Changing a two-helix minibinder against a rubrerythrin-domain protein

The target is a rubrerythrin diiron-binding domain-containing protein from a candidate division WOR-3 bacterium: MTTDSEILAGLRDAILTEHTGSSFYTIAAENTEDPKGREVFRMLAAEEDLHQRYLKKQYALIAGGRDPDPLAVSDTAALLEGDSPVFSTGIRDRIADAHREMTVLSVGLQLELNTISRYRELAERAGRPGLREFYDQLRTWEEGHARALERQSRLLREAYWDAAGFAPF

The starting binder has 65 residues: LSPPTRPFLRSAISIYLQFLRQMPRMRAARRRARGDDDDDDDDEADERLTRQISALFLGQIRALL

The predicted pose of the binder on its target:
Amino acid sequence: MTTDSEILAGLRDAILTEHTGSSFYTIAAENTEDPKGREVFRMLAAEEDLHQRYLKKQYALIAGGRDPDPLAVSDTAALLEGDSPVFSTGIRDRIADAHREMTVLSVGLQLELNTISRYRELAERAGRPGLREFYDQLRTWEEGHARALERQSRLLREAYWDAAGFAPF
Amino acid sequence: LSPPTRPFLRSAISIYLQFLRQMPRMRAARRRARGDDDDDDDDEADERLTRQISALFLGQIRALL
Repeated sequence: MTTDSEILAGLRDAILTEHTGSSFYTIAAENTEDPKGREVFRMLAAEEDLHQRYLKKQYALIAGGRDPDPLAVSDTAALLEGDSPVFSTGIRDRIADAHREMTVLSVGLQLELNTISRYRELAERAGRPGLREFYDQLRTWEEGHARALERQSRLLREAYWDAAGFAPF
Repeated sequence: LSPPTRPFLRSAISIYLQFLRQMPRMRAARRRARGDDDDDDDDEADERLTRQISALFLGQIRALL
């Protein structure tokens, strides 16, 4: 059985988790010169910020003694599809940018894997109707982010190996 | 054959320093947008952000050494 204090602690953890993601992608976008790559990071930041705002609303409802919206995430969240912009792959004239972009993508992927793990834990500890489903939906969304970052990283890595003369395995 | 790591190590360090520089600016901008709110919540969020970002970048840097 989960108390309101435990539920609020879980929501606070989720809010802080989304804050980290939104902050990371916002700074990543500001430090990406390629317009297509900048748009990838801006889209991810906007998704994380949307999640943070919905979580804060749920927190306030429960803290004020009211019932949370039981299915708000399933009604509001656009699942991240595989249609995000793709980083530019003509990298011979921008090799230093490619190093930075591949590094940021690698760090972002690890962030998403950590976030997926955290939402899995929150879902396992959820004790109210809909809260487990809510955290599972957030986890599924972050799995989409991880797939998007993996795709971008693979495409850039392949272009980098071609341009830099490294043999793929 | 592994690809050379030195350009990626340089990028990881450079980007890490850029993130550390920009996080306080983002914190200040959020405070101005909110007005006079509870700074304790902002401090916890910023401390967690800094810890998590540092752990991620330092992990990448260690893997490249």

The site is mostly helical. One target helix presents Asp13, Leu16, His19, Thr20, Ser23, Phe24 and Ile27, another presents His99, Arg100, Thr103 and Val107, and Tyr160, Trp161, Phe166 and Phe169 form an aromatic patch near the end of the chain. All structures and binding changes here come from computation, and none has been measured. Each trial alters the incumbent, the best design so far.

Q: What happens with F8M and S11N in the binder's first helix, plus E44Q and A45S in its second?

A: The predicted effect is strongly negative, and the starting design stays. Binder Phe8 and Ser11 originally rest against target His99, Glu44 pairs with target Arg12, and Ala45 touches target His19. The variant has no reliable placement, so its contacts cannot tell us which change matters.

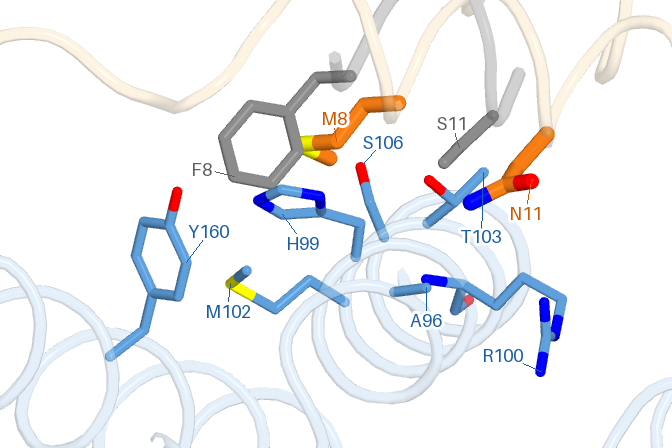
F8M and S11N near target His99, Arg100 and Tyr160, with old side chains gray, new ones orange and target residues blue. Dashes in these pictures mark polar contacts in a single prediction; a bond that most other predictions lack is treated as absent in the text.

Q: What does Q52R do on its own, in the second helix?

A: It is predicted to boost binding and becomes the incumbent. Binder Gln52 hydrogen-bonds to target Thr20. The longer, positive arginine forms a salt bridge with target Asp13, hydrogen-bonds to Thr17 and lies against Leu16, Thr20 and Arg118. These gains apparently outweigh the like charge of Arg118 and the loss of salt bridges from binder Asp41, Glu44 and Arg48.

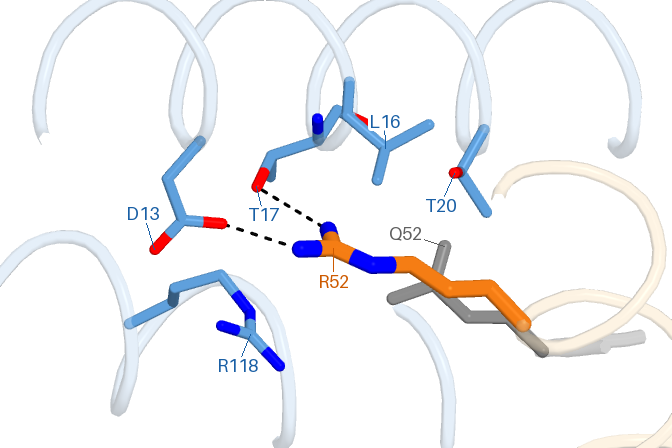
Q52R among target Asp13, Leu16, Thr17, Thr20 and Arg118.

Q: How do P3L in the opening loop, and S11G and Q22N in the first helix, fare?

A: The variant ranks far lower and is dropped. Binder Leu3 keeps the proline's contacts with target Tyr160 and Trp161 and adds Arg157. Gly11, however, leaves target His99 and Arg100, and the shorter Asn22 loses the hydrogen bond to target Glu30. Glycine may also loosen the helix, though no change is tested alone.

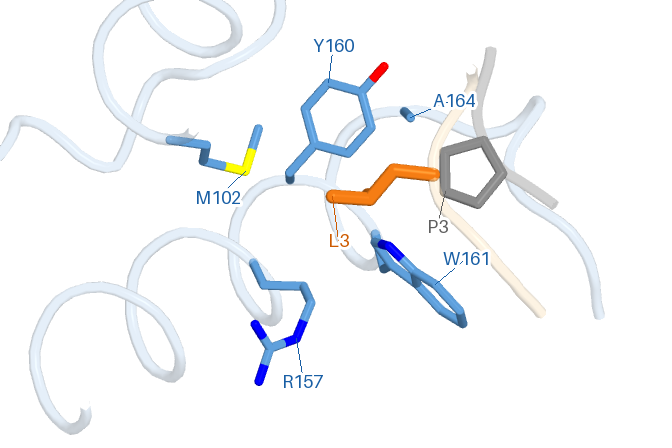
P3L beside target Arg157, Tyr160 and Trp161.

Q: Suppose the first helix takes P7G, S11Q, F19Y and M26Q?

A: These changes are predicted to destabilize the complex severely and are not kept. In the incumbent, binder Pro7 and Ser11 meet target His99, Phe19 meets target Ile27, and Met26 meets target Ser23. No dependable bound arrangement emerges afterward, leaving the cause open.

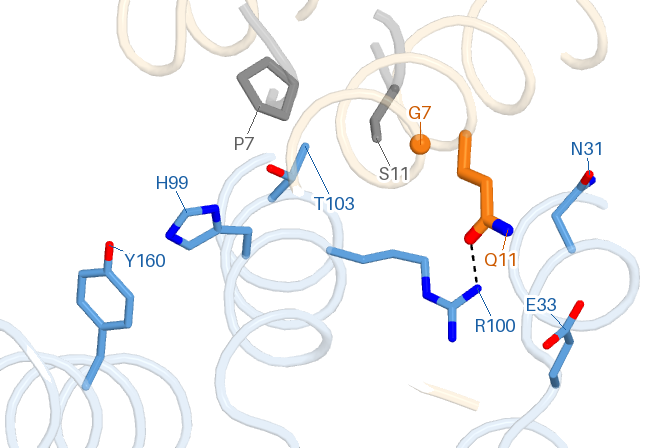
S11Q and P7G near target His99, Arg100 and Thr103.

Q: What about M23L and M26L in the first helix, with E47R in the second?

A: The predicted effect is positive, and all three join the incumbent. Binder Met23 has no consistent partner, whereas Leu23 touches target Ile27. Leu26 extends the methionine's contact with target Ser23 to Thr26 and Ile27, and binder Phe19 now reaches target Phe24 and Ala28. Position 47 stays off the interface. Closer nonpolar packing around Ile27 plausibly compensates for hydrogen bonds lost from binder Ser14 and Gln18, but the credit belongs to the group.

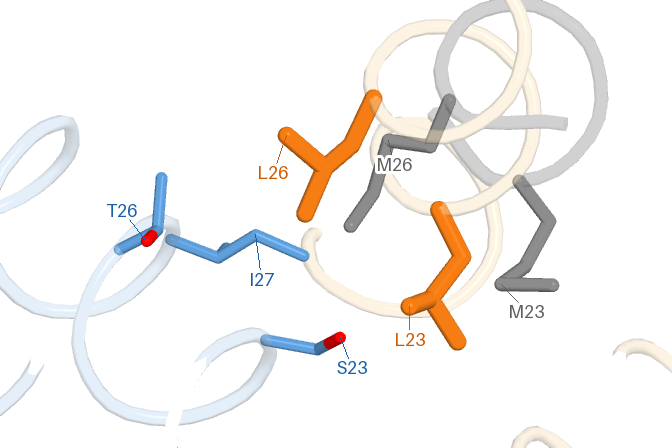
M26L and M23L opposite target Ser23, Thr26 and Ile27.

Q: How does the second helix respond to L49A?

A: Predicted binding is essentially unchanged, so the incumbent stands. Binder Leu49 covers target His19, Thr20 and Ser23, while alanine reaches only Thr20. Binder Asp46 gains a hydrogen bond to target His19, which may offset the lost packing.

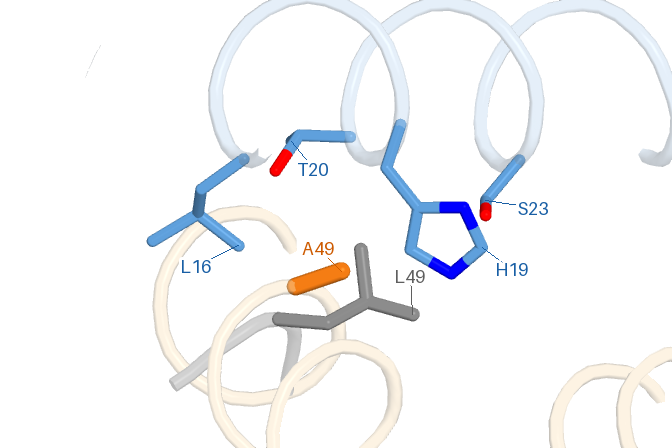
L49A near target His19, Thr20 and Ser23.

Q: What follows from L1Q at the binder's tip, with S11L, I15L and L26P in the first helix?

A: The design ranks much lower and is set aside. Beforehand, binder Leu1 touches target Phe166, Ser11 touches target His99, Ile15 sits on target Arg100, Thr103 and Val104, and Leu26 spans target Ser23 to Ile27. The variant cannot be placed with confidence. Proline is one suspect, since it lacks the backbone hydrogen that a mid-helix residue needs.

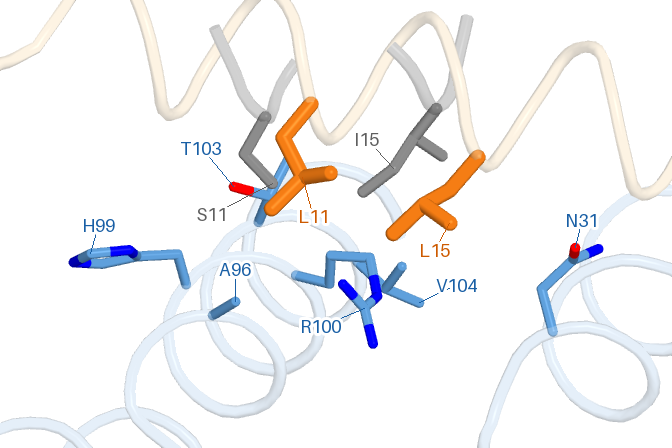
I15L and S11L laid onto the earlier design's pose, near target His99, Arg100, Thr103 and Val104.

Q: And P4R in the loop, I15L in the first helix, and A45I and L49A in the second?

A: Together they are predicted to stabilize the complex, and all four are carried forward. Binder position 4 trades target Phe166 for Trp161, which binder Phe8 now also touches. Leu15 keeps the isoleucine's partners and adds target Asn31. Where Ala45 only grazes target Leu16, Ile45 lies against target Ile15, Leu16 and His19. Ala49 again retains only target Thr20, with binder Asp46 bonding to His19. Because L49A alone is neutral, the gain probably involves the other changes, perhaps isoleucine filling space that alanine leaves empty.

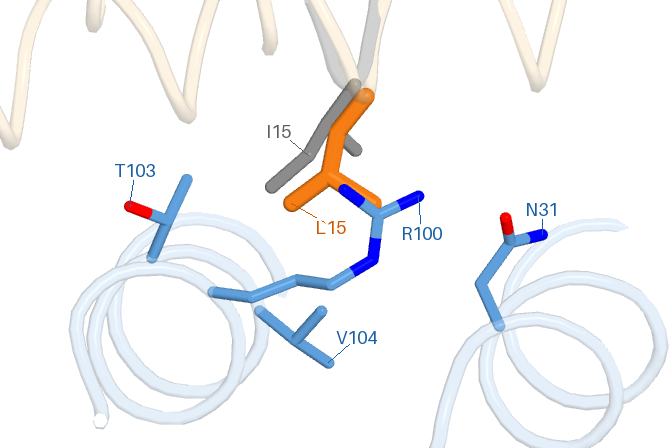
I15L among target Asn31, Arg100, Thr103 and Val104.

Q: What comes of F8W, Q18D and F19L, all in the first helix?

A: They are predicted to diminish binding and are discarded. Binder Trp8 keeps target His99 and Met102 and adds Arg157, but gives up Tyr160, Trp161 and Phe169. Leu19 loses the phenylalanine's hold on target Phe24, Ile27 and Ala28. Binder Asp18 turns a glancing contact into a salt bridge with target Arg100, which seems too little to repay the lost packing.

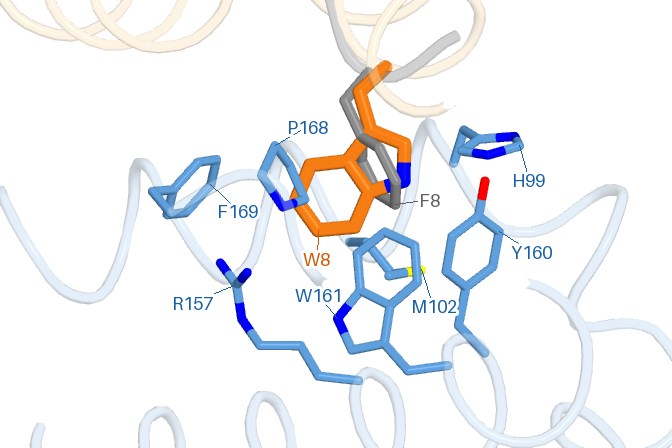
F8W near target His99, Met102, Arg157, Tyr160 and Trp161.

Q: What does F8M do by itself?

A: The ranking hardly moves, and the incumbent keeps Phe8. Methionine still meets target His99 and Met102 but not Tyr160, Trp161 or Phe169, and binder Arg4 also leaves Trp161. Those aromatic contacts therefore look dispensable, so their loss may not explain the previous trial.

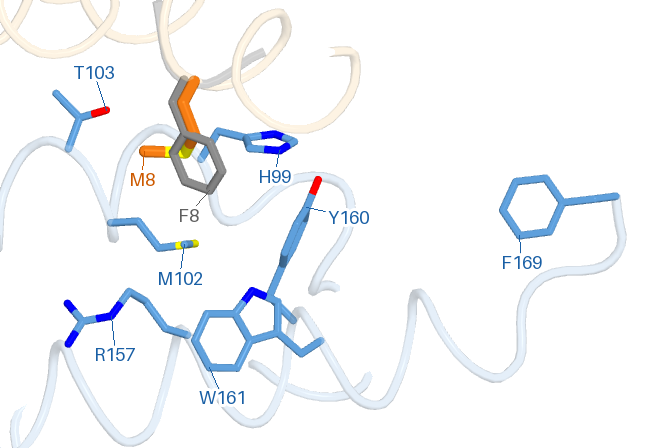
F8M near target His99, Met102, Tyr160 and Phe169.

Q: How does the first helix take F8W, L15P, F19Y and L26F?

A: The predicted effect is large and negative, so none is retained. Binder Trp8 moves away from target His99 and Met102 to Pro168. Pro15 keeps only target Thr103 of the leucine's partners and picks up His99. Tyr19 exchanges target Phe24 and Ala28 for Asn31 and Thr103, while Phe26 keeps the same neighbours. The helix appears to have shifted, possibly because proline distorts it.

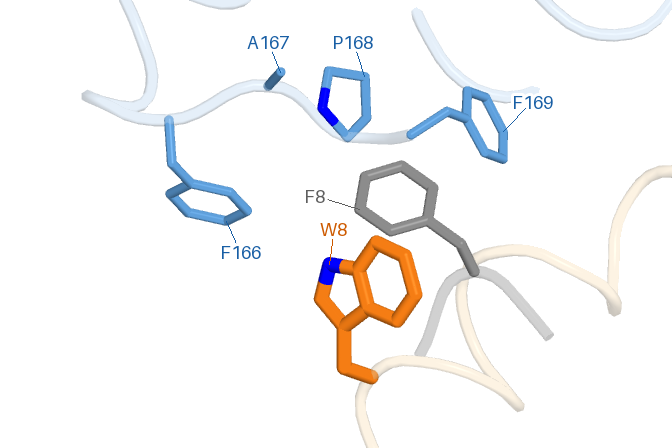
F8W near target Phe166, Pro168 and Phe169, with the old binder laid onto the new pose.

Q: What if P7I in the first helix accompanies R52I and F57Q in the second?

A: Binding is predicted to diminish sharply, and the incumbent remains. The changes replace binder Pro7 at target His99, Arg52 at target Asp13, and Phe57 at target Phe24 and Val107. No trustworthy pose results. Isoleucine cannot form the salt bridge, and glutamine is a poor match for nonpolar neighbours, so either could contribute.

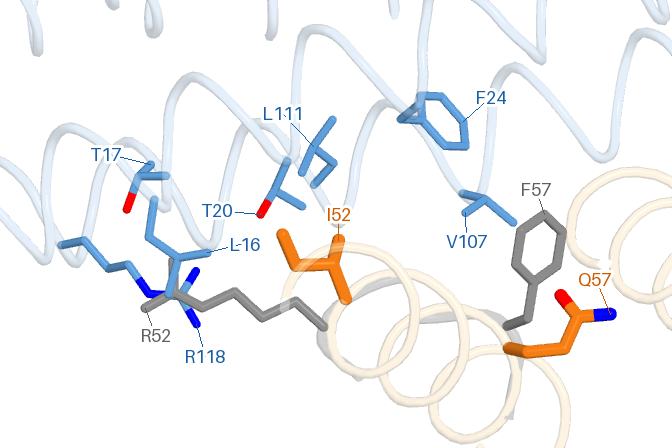
R52I and F57Q laid onto the earlier design's pose, near target Thr17, Thr20, Phe24, Val107 and Arg118.

Q: Where does the design land with F19Y in the first helix, and R52Q, F57L and L64E in the second?

A: It ranks about level, and the changes are not adopted. Binder Tyr19 stays against target Phe24 and Ile27 and hydrogen-bonds to the backbone of Phe24 and Ala28. Gln52 swaps the salt bridge for a hydrogen bond to target Thr20, Leu57 keeps target Val107 but not Phe24, and Glu64 leaves target Phe169. New polar contacts, including binder Gln18 with target Asn31 and binder Asp42 with target Lys56, may balance the losses.

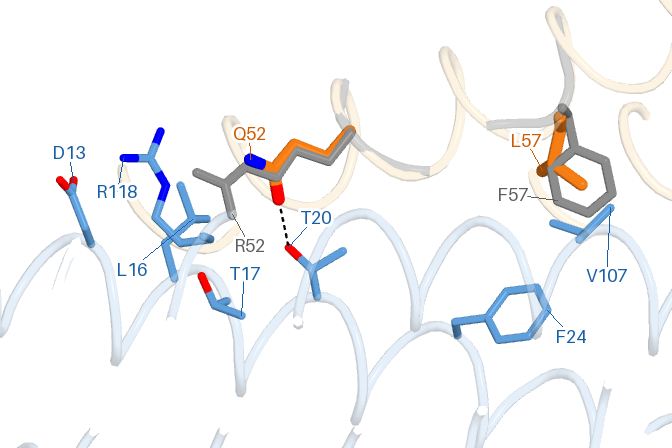
R52Q and F57L near target Asp13, Thr20, Phe24 and Val107.

Q: What is the effect of F8N, L15G and R30I along the first helix?

A: They are predicted to destabilize the complex greatly and go no further. Binder Asn8 only brushes target His99 and Thr103, Gly15 loses all the leucine's packing, and Ile30 cannot replace the arginine's hydrogen bonds to target Ser22 and Ser23. Binder Phe19 also slips off target Phe24 and Ala28. The helix likely suffers from losing support all along its length.

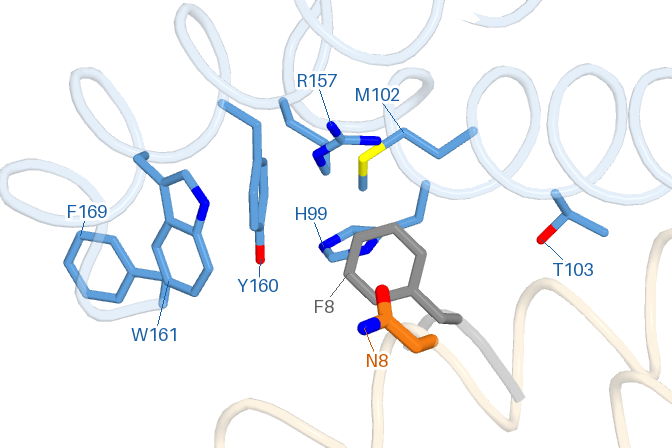
F8N near target His99, Met102 and Thr103.

Q: How about R4P in the loop, with S11A, Q18V and Q22G in the first helix?

A: The predicted effect is roughly neutral, leaving the incumbent in place. Binder position 4 returns from target Trp161 to Phe166, Ala11 adds target Arg100 to His99, and Val18 settles against target Asn31. Gly22 loses hydrogen bonds to target Glu30 and Asn31, but binder Arg25 pairs with Glu30. The bonds from Gln22 thus seem replaceable.

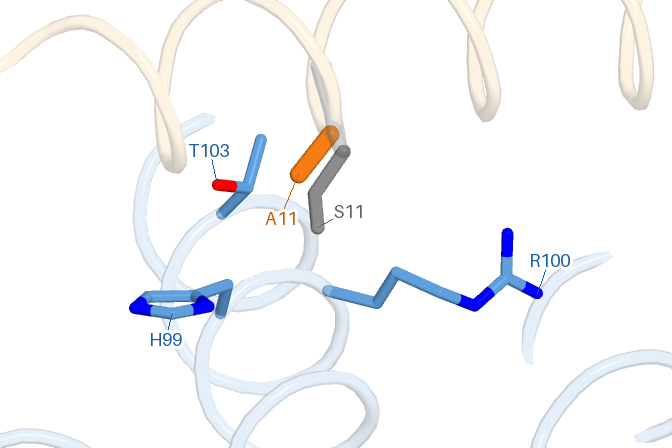
S11A beside target His99, Arg100 and Thr103.

Q: What do P7E and F19L in the first helix do alongside D46Q and F57H in the second?

A: This variant ranks far lower and is not taken up. In the incumbent, binder Pro7 touches target His99, Asp46 bonds to target His19, and Phe19 and Phe57 both meet target Phe24. The new binding position is too uncertain to interpret, though altering both phenylalanines may leave Phe24 poorly covered.

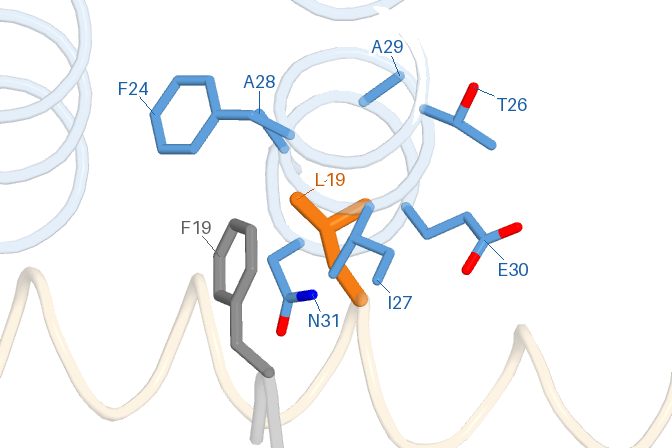
F19L laid onto the earlier design's pose, near target Phe24, Ile27 and Ala28.

Q: What happens with L15Y and F19V in the first helix, and R48F and A49Q in the second?

A: The predicted effect is negative, and the incumbent holds. Binder Tyr15 loses target Thr103, Val19 reaches only target Ile27, and Phe48 touches target Leu16 just as arginine does. Gln49 adds hydrogen bonds to target His19 and Ser23, while binder Asp46 loses its bond to His19. Again, new polar contacts seem unable to make up for reduced packing.

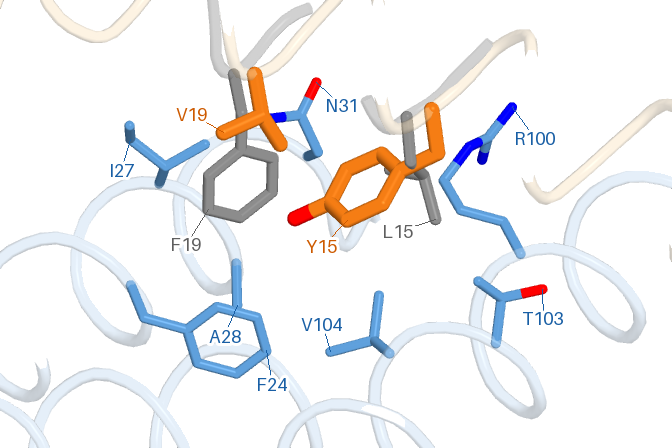
L15Y and F19V near target Phe24, Ile27, Asn31, Thr103 and Val104.

The best design overall comes from the eighth trial and carries P4R, I15L, M23L, M26L, A45I, E47R, L49A and Q52R. It ranks far higher than the start, with a confidently predicted interface: LSPRTRPFLRSAISLYLQFLRQLPRLRAARRRARGDDDDDDDDEIDRRATRRISALFLGQIRALL

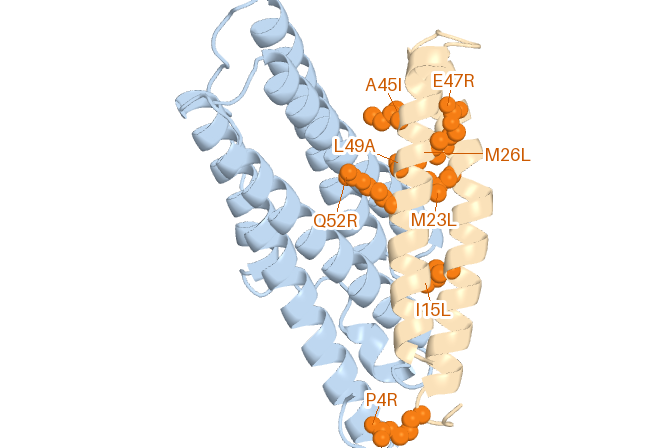
The whole final complex, with the target pale blue, the binder pale orange and side chains that differ from the start as orange spheres.

Against this target, the predictions favor a largely nonpolar face with polar contacts at its edges. On the binder's first helix, that means phenylalanine or methionine at 8 for target His99 and Met102, serine or alanine at 11, leucine or isoleucine at 15 for target Thr103 and Val104, an aromatic ring at 19 for target Phe24, and leucines at 23 and 26 around target Ile27.

On the second helix, they favor isoleucine at 45 against target Leu16 and His19, with alanine sufficient at 49, and a nonpolar residue at 57 for target Val107. Arginine at 52, reaching target Asp13, is the only gain shown by a lone change, although glutamine is tolerated in another combination.

The predictions argue against proline at binder positions 15 or 26, glycine at 11 or 15, tryptophan at 8, larger side chains at 11, smaller aliphatic ones at 19, and polar ones at 57. All of these appear only alongside other changes, so each caution is an inference.